# A minibinder against an S4 domain protein

The target is an RNA-binding S4 domain-containing protein from Myxococcales, and the sequence shown may be a single domain of it. Its site combines short helical stretches with loops rich in basic residues.

Target sequence: MVAPGEKVRVDQWLTAARIFKSRTSAQEACERGHVLIEGQPVRSSRAVMVGDKIEALAPRGRTIVRVLELANKRASPALARTYYEDMSPPPPPKDPIVAARERGAGRPTKQDRRKIERFRGGF

Starting binder, 72 residues: SMTVKEMLKLQKKINKAEIDYLDDMLERRAAAAAGPGPGGPADEPIEEIINAMMNAAMDENDEIEKLLAALQ

Structure prediction before any mutation:
């Protein structure tokens, strides 16, 4: 729970509310101008206030939320939904070709495979 | 032999993998519960433990980042 007067950065809040998977990805989104508060692009260090309207290009799609509660720790999925009012547009329909590509794009890289094999072998 | 900086970077990668694994587990458990919004499955002690482990690893990586910045 965030103490009264304690500041919560937008990158922390986006991670806490599970809009981004990590603070690093939220920071990168801010750097690309993909995070807006009240219509204006913001730096990752921008303090979030209850009532702020945040728009982001997140992995789950275009996300539009109004902040209901401040948090600086990553919540479980159910709890995270209580931190904001979701005003996001519905996701676009899945295209079978795009879905197939997404499944293929999820396979590990060559480098990731070598790391995994060394880890198992060190057991 | 690895330097301190190299060990910190490796530990951060290990922690990232743990975070991703635990976070995915929380997502899968939430999806399996099929509950809408805040009224979904209540108080799951195991999910609280998983979430705490995930956040501890995230906090450790925040500290590693500070150490790496200091070592620049």
């Amino acid at each position: 729970m965030v103490a009264p007067g304690e500041k919560v950065r937008v990158d922390q809040w986006l991670t806490a509310a599970r809009i981004f998977k990590s603070r690093t990805s939220a920071q990168e989104a801010c750097e690309r101008g993909h995070v807006l508060i009240e219509g204006q692009p913001v730096r990752s260090s921008r303090a979030v206030m209850v009532g702020d309207k945040i728009e982001a290009l997140a992995p789950r799609g275009r996300t539009i939320v109004r902040v209901l509660e401040l948090a600086n720790k990553r919540a479980s999925p159910a709890l995270a939904r209580t931190y904001y009012e979701d005003m996001s547009p519905p996701p676009p329909p899945k295209d079978p070709i795009v879905a197939a590509r997404e499944r293929g794009a999820g396979r590990p890289t060559k480098q990731d495979r070598r790391k995994i094999e060394r880890f198992r072998g060190g057991f | 032999s690895m330097t301190v900086k190299e060990m910190l970077k490796l530990q951060k990668k290990i922690n990232k993998a743990e975070i991703d694994y635990l976070d995915d587990m929380l997502e899968r458990r939430a999806a399996a519960a099929a509950g809408p919004g805040p009224g979904g499955p209540a108080d799951e002690p195991i999910e609280e433990i998983i979430n705490a482990m995930m956040n501890a690893a995230m906090d450790e990586n925040d500290e590693i980042e500070k150490l790496l910045a200091a070592l620049q």

Structures and effects alike are computed, not measured, and rest on a model's assessment of the interface. Each mutant carries substitutions in the binder and is compared with the parent sequence, the best design so far.

## Around the target's Arg18 and Arg74

In comparison to the parent sequence, the mutant carrying p.Asp23Lys and p.Asn51Asp shows a large predicted loss of affinity. In the parent, Asp23 on helix 1 forms salt bridges with the target's Arg18 and Arg74, while Asn51 on helix 2 hydrogen-bonds to the Arg74 backbone. No reliable pose emerges, plausibly because lysine brings positive charge to these arginines.

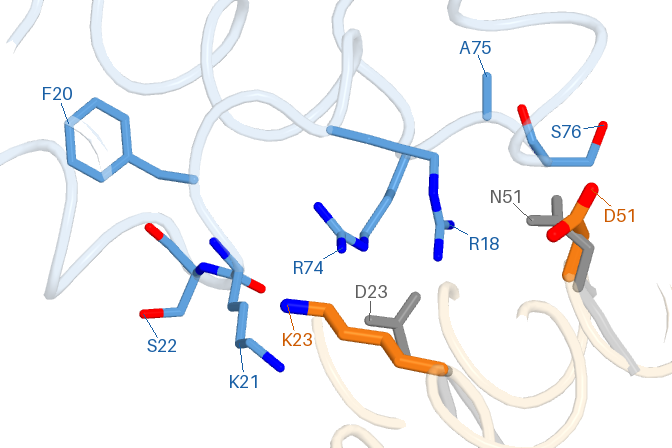
Substitutions p.Asp23Lys and p.Asn51Asp overlaid on the parent pose near target Arg18, Arg74 and Ser76, with old side chains gray, new ones orange and target residues blue. Each close-up shows one of several predicted models, with close polar atoms joined by dashes; only those that persist from model to model count as bonds in the text.

After p.Glu27Trp and p.Asn51Phe, predicted affinity is much lower. Glu27, on helix 1, lies against the target's Arg18 and pairs with its charge. Aromatic rings can replace neither this salt bridge nor the side-chain hydrogen bond of Asn51, which may explain the uncertain pose.

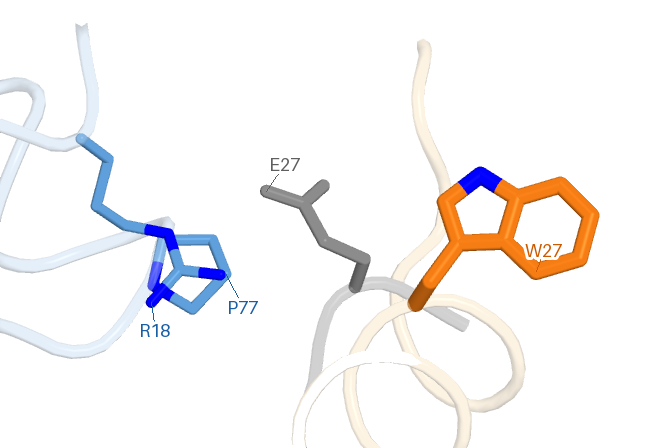
Substitution p.Glu27Trp overlaid on the parent pose, with target Arg18 and Pro77.

With p.Lys13Leu and p.Asn51Gln in place, the binder is predicted to underperform the parent by far, and its placement is uncertain. Lys13, on helix 1, has no stable target contact. Glutamine's extra length may misplace the amide that meets the target's Arg74 backbone, though either substitution could be responsible.

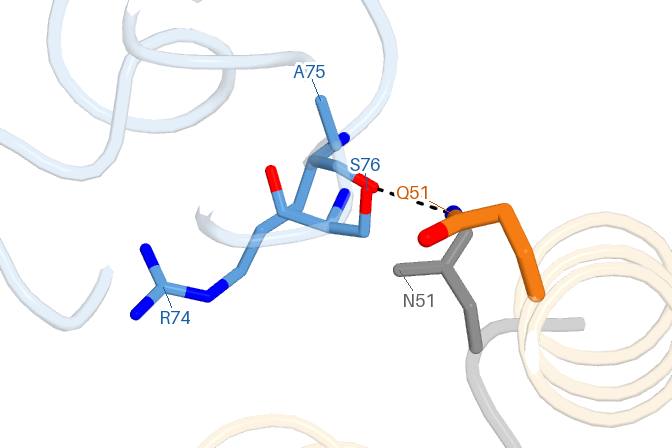
Substitution p.Asn51Gln beside target Arg74, Ala75 and Ser76.

Relative to the parent, p.Lys13Glu with p.Leu26Phe brings a large predicted loss of affinity. Position 13 stays clear of the target. On helix 1, Leu26 only grazes the target's Pro77, whereas phenylalanine rests against both Ser76 and Pro77. These contacts do not explain the loss.

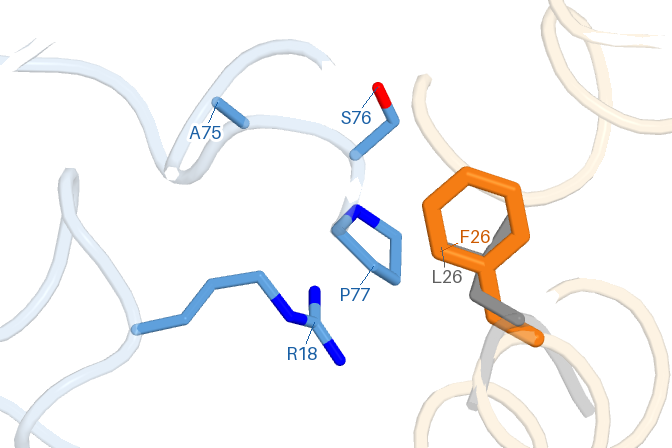
Substitution p.Leu26Phe with target Arg18, Ser76 and Pro77.

After p.Lys13Gln and p.Asn55Glu, modelled affinity is far lower, with no dependable pose. Asn55, on helix 2, lies against the target's Arg74 and hydrogen-bonds to its backbone. Glutamate complements the local charge but cannot donate a hydrogen bond, a possible cause of the loss.

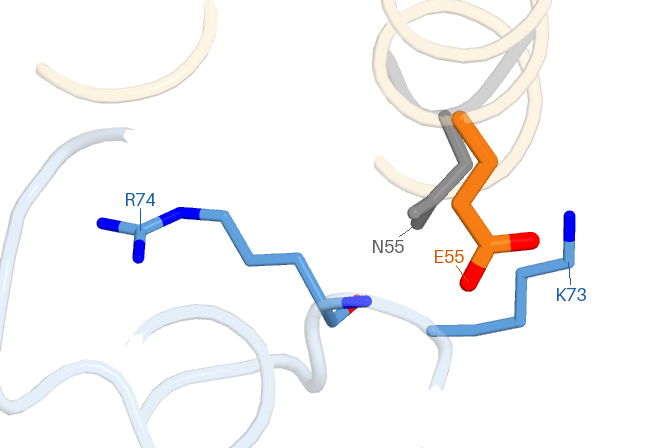
Substitution p.Asn55Glu overlaid on the parent pose, with target Lys73 and Arg74.

With p.Ala30Arg and p.Pro45Glu, the binder is expected to fall far short of the parent, and it cannot be placed reliably. Ala30, on helix 1, sits against the target's Pro77, while Pro45, on helix 2, makes no lasting contact. Arginine may be too bulky here, or repelled by the target's nearby Arg81.

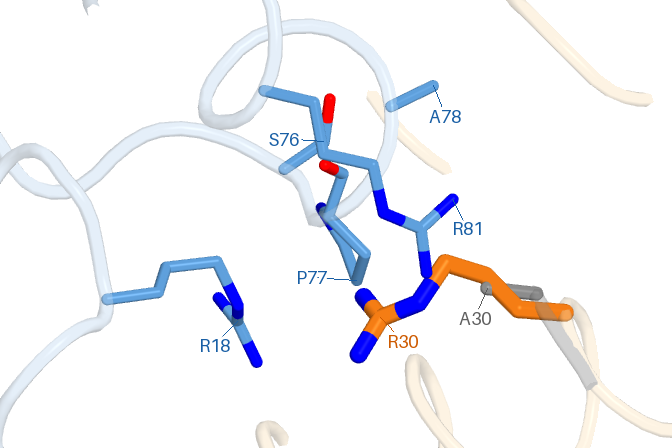
Substitution p.Ala30Arg overlaid on the parent pose, with target Pro77, Ala78 and Arg81.

Compared with the parent, the mutant carrying p.Asp23Ile and p.Asp59Tyr shows a steep predicted loss of affinity. It gives up the acid serving the target's Arg18 and Arg74, along with the helix 2 acid paired with the target's Lys73. Losing these salt bridges probably accounts for the unresolved pose.

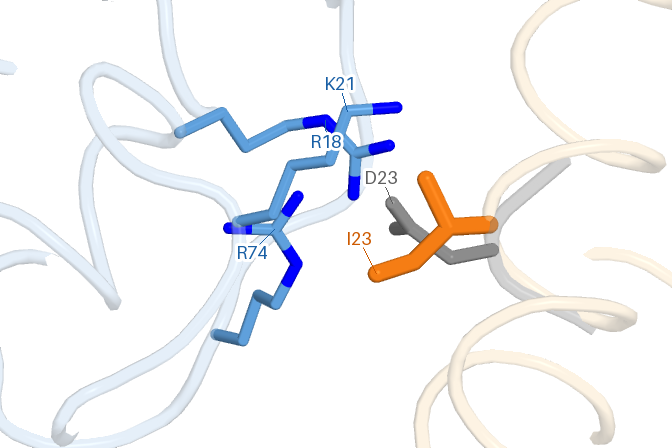
Substitution p.Asp23Ile overlaid on the parent pose, with target Arg18, Lys21 and Arg74.

## Along the binder's second helix

After p.Asn51Ile and p.Asp62Glu, predicted affinity is higher. Isoleucine trades the hydrogen bond to the target's Arg74 backbone for packing against Ser76, so that bond is dispensable in this combination. Asp62, on helix 2, scarcely reaches the target's Arg23, but the longer glutamate forms a salt bridge with it. Either change could supply the gain, and both enter the parent sequence.

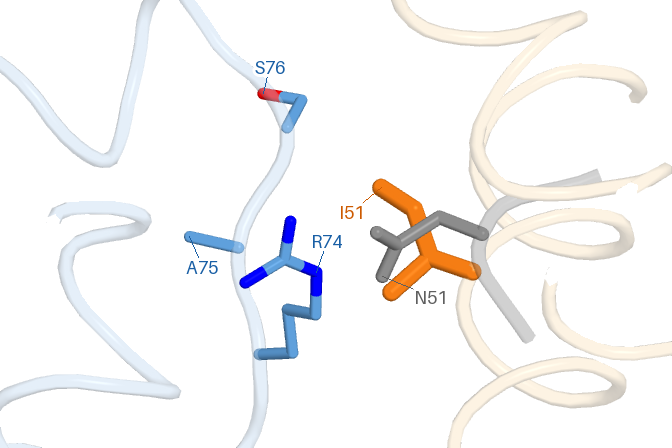
Substitution p.Asn51Ile beside target Arg74, Ala75 and Ser76.

With p.Leu26Asp and p.Met58Glu, the binder is predicted to underperform the new parent badly. Asp26 turns a glancing contact with the target's Arg18 into a salt bridge. Met58, on helix 2, packs against the target's Arg74; glutamate keeps that packing, adds a salt bridge, and meets the target's Arg23, hydrogen-bonding to its backbone. Binder Lys16, Ile19 and Asp23 also gain contacts, but Asp23 loses its bridge to target Arg74. The new acids may be competing with an established pairing.

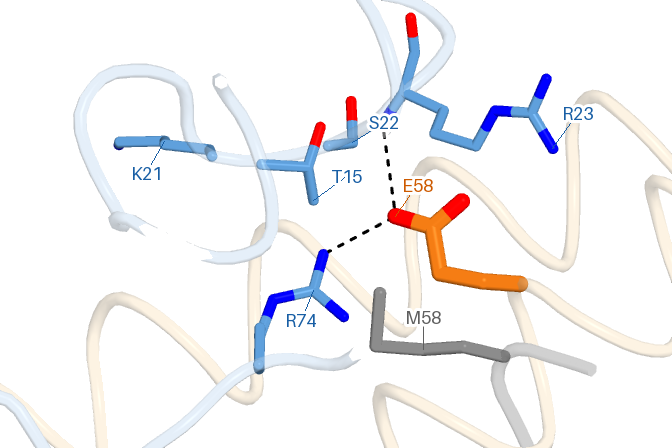
Substitution p.Met58Glu with target Thr15, Arg23 and Arg74.

Against the parent, p.Asp23Thr with p.Met58Ser gives a large computed loss of affinity and no trustworthy pose. Threonine lacks the charge that holds the target's Arg18 and Arg74, and serine is probably too short to cover Arg74 as methionine does.

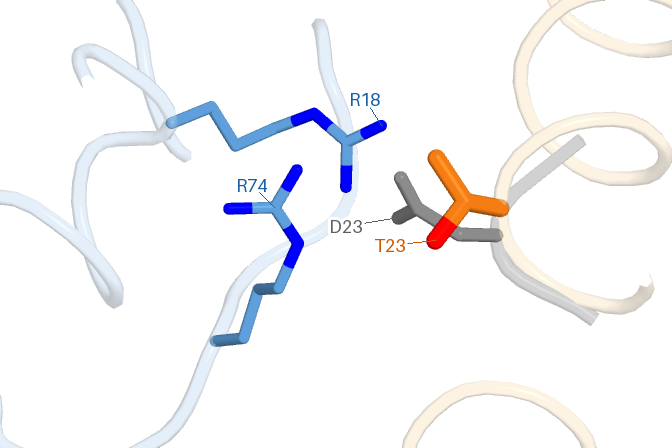
Substitution p.Asp23Thr overlaid on the parent pose, with target Arg18 and Arg74.

After p.Ile51His and p.Asn55Trp, expected affinity is much lower and the pose is uncertain. In this parent, Ile51 meets the target's Ser76, while Asn55 fits against Lys73 and Arg74 and retains its backbone hydrogen bond. Rings may be too large for such a close approach to the loop.

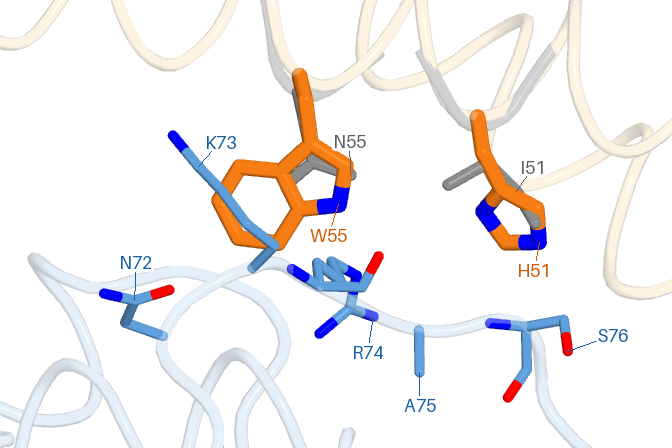
Substitutions p.Asn55Trp and p.Ile51His overlaid on the parent pose, with target Lys73, Arg74 and Ser76.

## From the rim to the centre

With p.Ala30Asp and p.Glu65Lys in place, the binder is predicted to outperform the parent. Aspartate preserves alanine's packing against the target's Pro77 and adds a salt bridge to Arg81, consistent with the charge argument against arginine here. Glu65, on helix 2, has no stable contact, whereas lysine hydrogen-bonds to the target's Thr24. Their contributions cannot be separated, and both are carried forward.

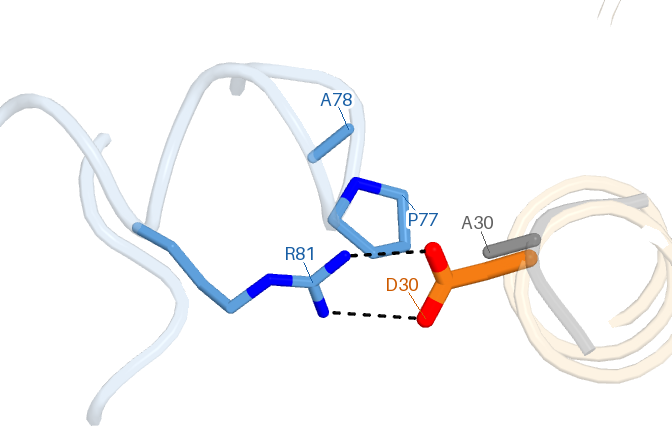
Substitution p.Ala30Asp with target Pro77, Ala78 and Arg81.

In comparison to this parent, the mutant carrying p.Leu26Met and p.Met54Ile shows essentially no change in predicted affinity. Met26 lies against the target's Ser76 and Pro77, improving on leucine's faint contact, and binder Met58 gains target Thr15. On helix 2, however, Ile54 only brushes the target's Arg74, which Met54 packs against. These effects may cancel, and the parent is retained.

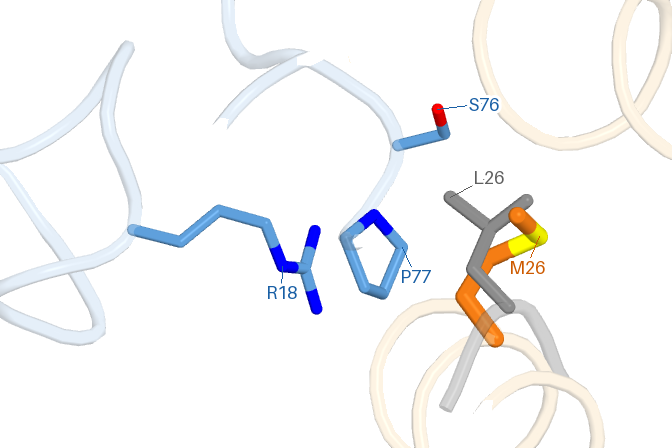
Substitution p.Leu26Met with target Arg18, Ser76 and Pro77.

After p.Asp23Tyr and p.Met58Tyr, predicted affinity is far lower, with no reliable placement. The salt bridges to the target's Arg18 and Arg74 again lose their acid, and a rigid ring may fit Arg74 less well than flexible methionine.

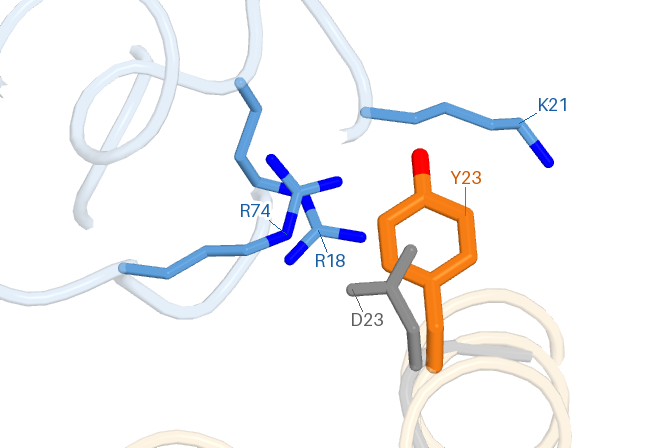
Substitution p.Asp23Tyr overlaid on the parent pose, with target Arg18, Lys21 and Arg74.

## The binder's position 54 and the target's arginines

With p.Ile49Asn and p.Met54Glu, the binder is predicted to trail the parent by a wide margin. Position 49, on helix 2, makes no steady contact before or after. Glu54 exchanges methionine's packing for salt bridges to the target's Arg18 and Arg74. The pose shifts, binder Ile51 gains target Ala75, and binder Glu27 loses its bridge to target Arg18.

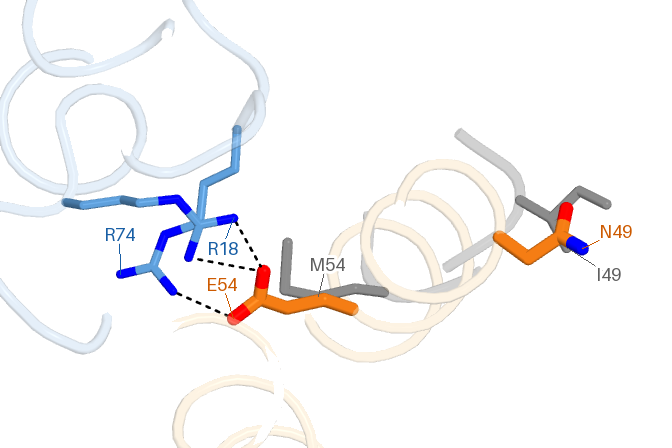
The p.Met54Glu and p.Ile49Asn mutant with target Arg18 and Arg74.

Relative to the parent, p.Lys16Leu with p.Met54Glu produces a large modelled loss of affinity. Lys16, on helix 1, has no steady contact, and leucine just grazes the target's Ser22. Glu54 bridges the same arginines and the pose again moves. Binder Ile51, Met58 and Lys65 gain target Ala75, Thr15 and Gln27, respectively, but binder Glu27 loses its bridge to target Arg18 and binder Asn55 leaves target Lys73.

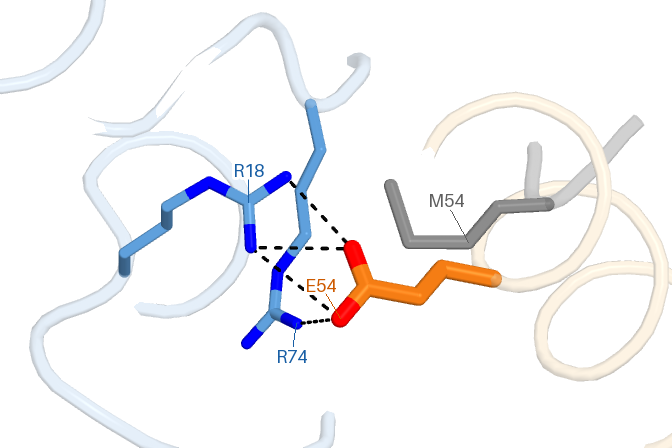
Substitution p.Met54Glu with target Arg18 and Arg74.

After p.Ala34Glu and p.Met54Glu, predicted affinity is much lower. Position 34, on helix 1, stays clear of the target. Glu54 again bridges the target's Arg18 and Arg74, binder Ile51 gains target Ala75, and the same Glu27 and Asn55 contacts disappear. Recurrence with different partners implicates Glu54, which probably draws target Arg18 away from binder Glu27 while removing nonpolar packing.

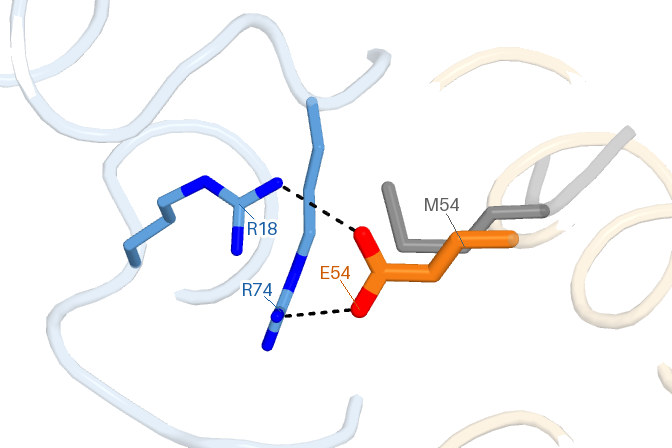
Substitution p.Met54Glu beside target Arg18 and Arg74.

## What the target asks of a binder

The best design carries p.Ala30Asp, p.Asn51Ile, p.Asp62Glu and p.Glu65Lys. Its modelled interface is confident, and its predicted affinity is far above that of the starting binder.

Final binder: SMTVKEMLKLQKKINKAEIDYLDDMLERRDAAAAGPGPGGPADEPIEEIIIAMMNAAMDENEEIKKLLAALQ

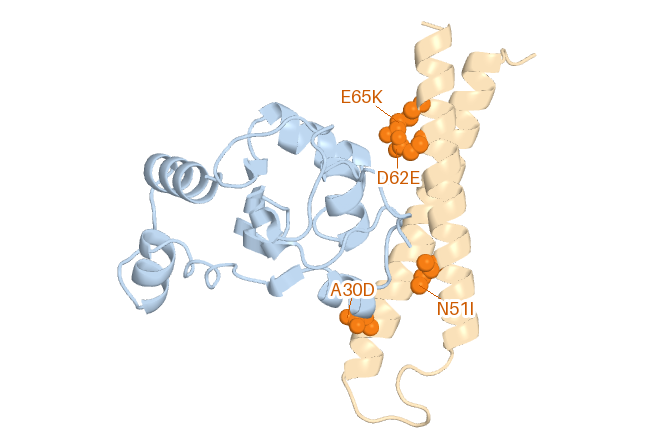
The final complex, with the target pale blue, the binder pale orange and side chains that differ from the start as orange spheres.

The predictions favor acids placed to meet particular basic residues of the target: binder Asp23 for Arg18 and Arg74, Glu27 for Arg18, Asp30 for Arg81, Asp59 for Lys73, and Glu62 for Arg23. Around the target's Arg74 they favor nonpolar packing from binder Met54 and Met58, with the small amide of Asn55 hydrogen-bonding to the backbone. Binder Ile51 supplies compact packing against target Ser76, and binder Lys65 a long donor for target Thr24.

Because substitutions come in pairs, these individual assignments remain inferences. The predictions argue against removing the binder's Asp23, placing positive charge at 23 or 30, and introducing aromatic rings along the target's Arg74 loop. They also disfavor extra acids at the binder's centre, most clearly at 54, where new salt bridges come at the expense of existing contacts.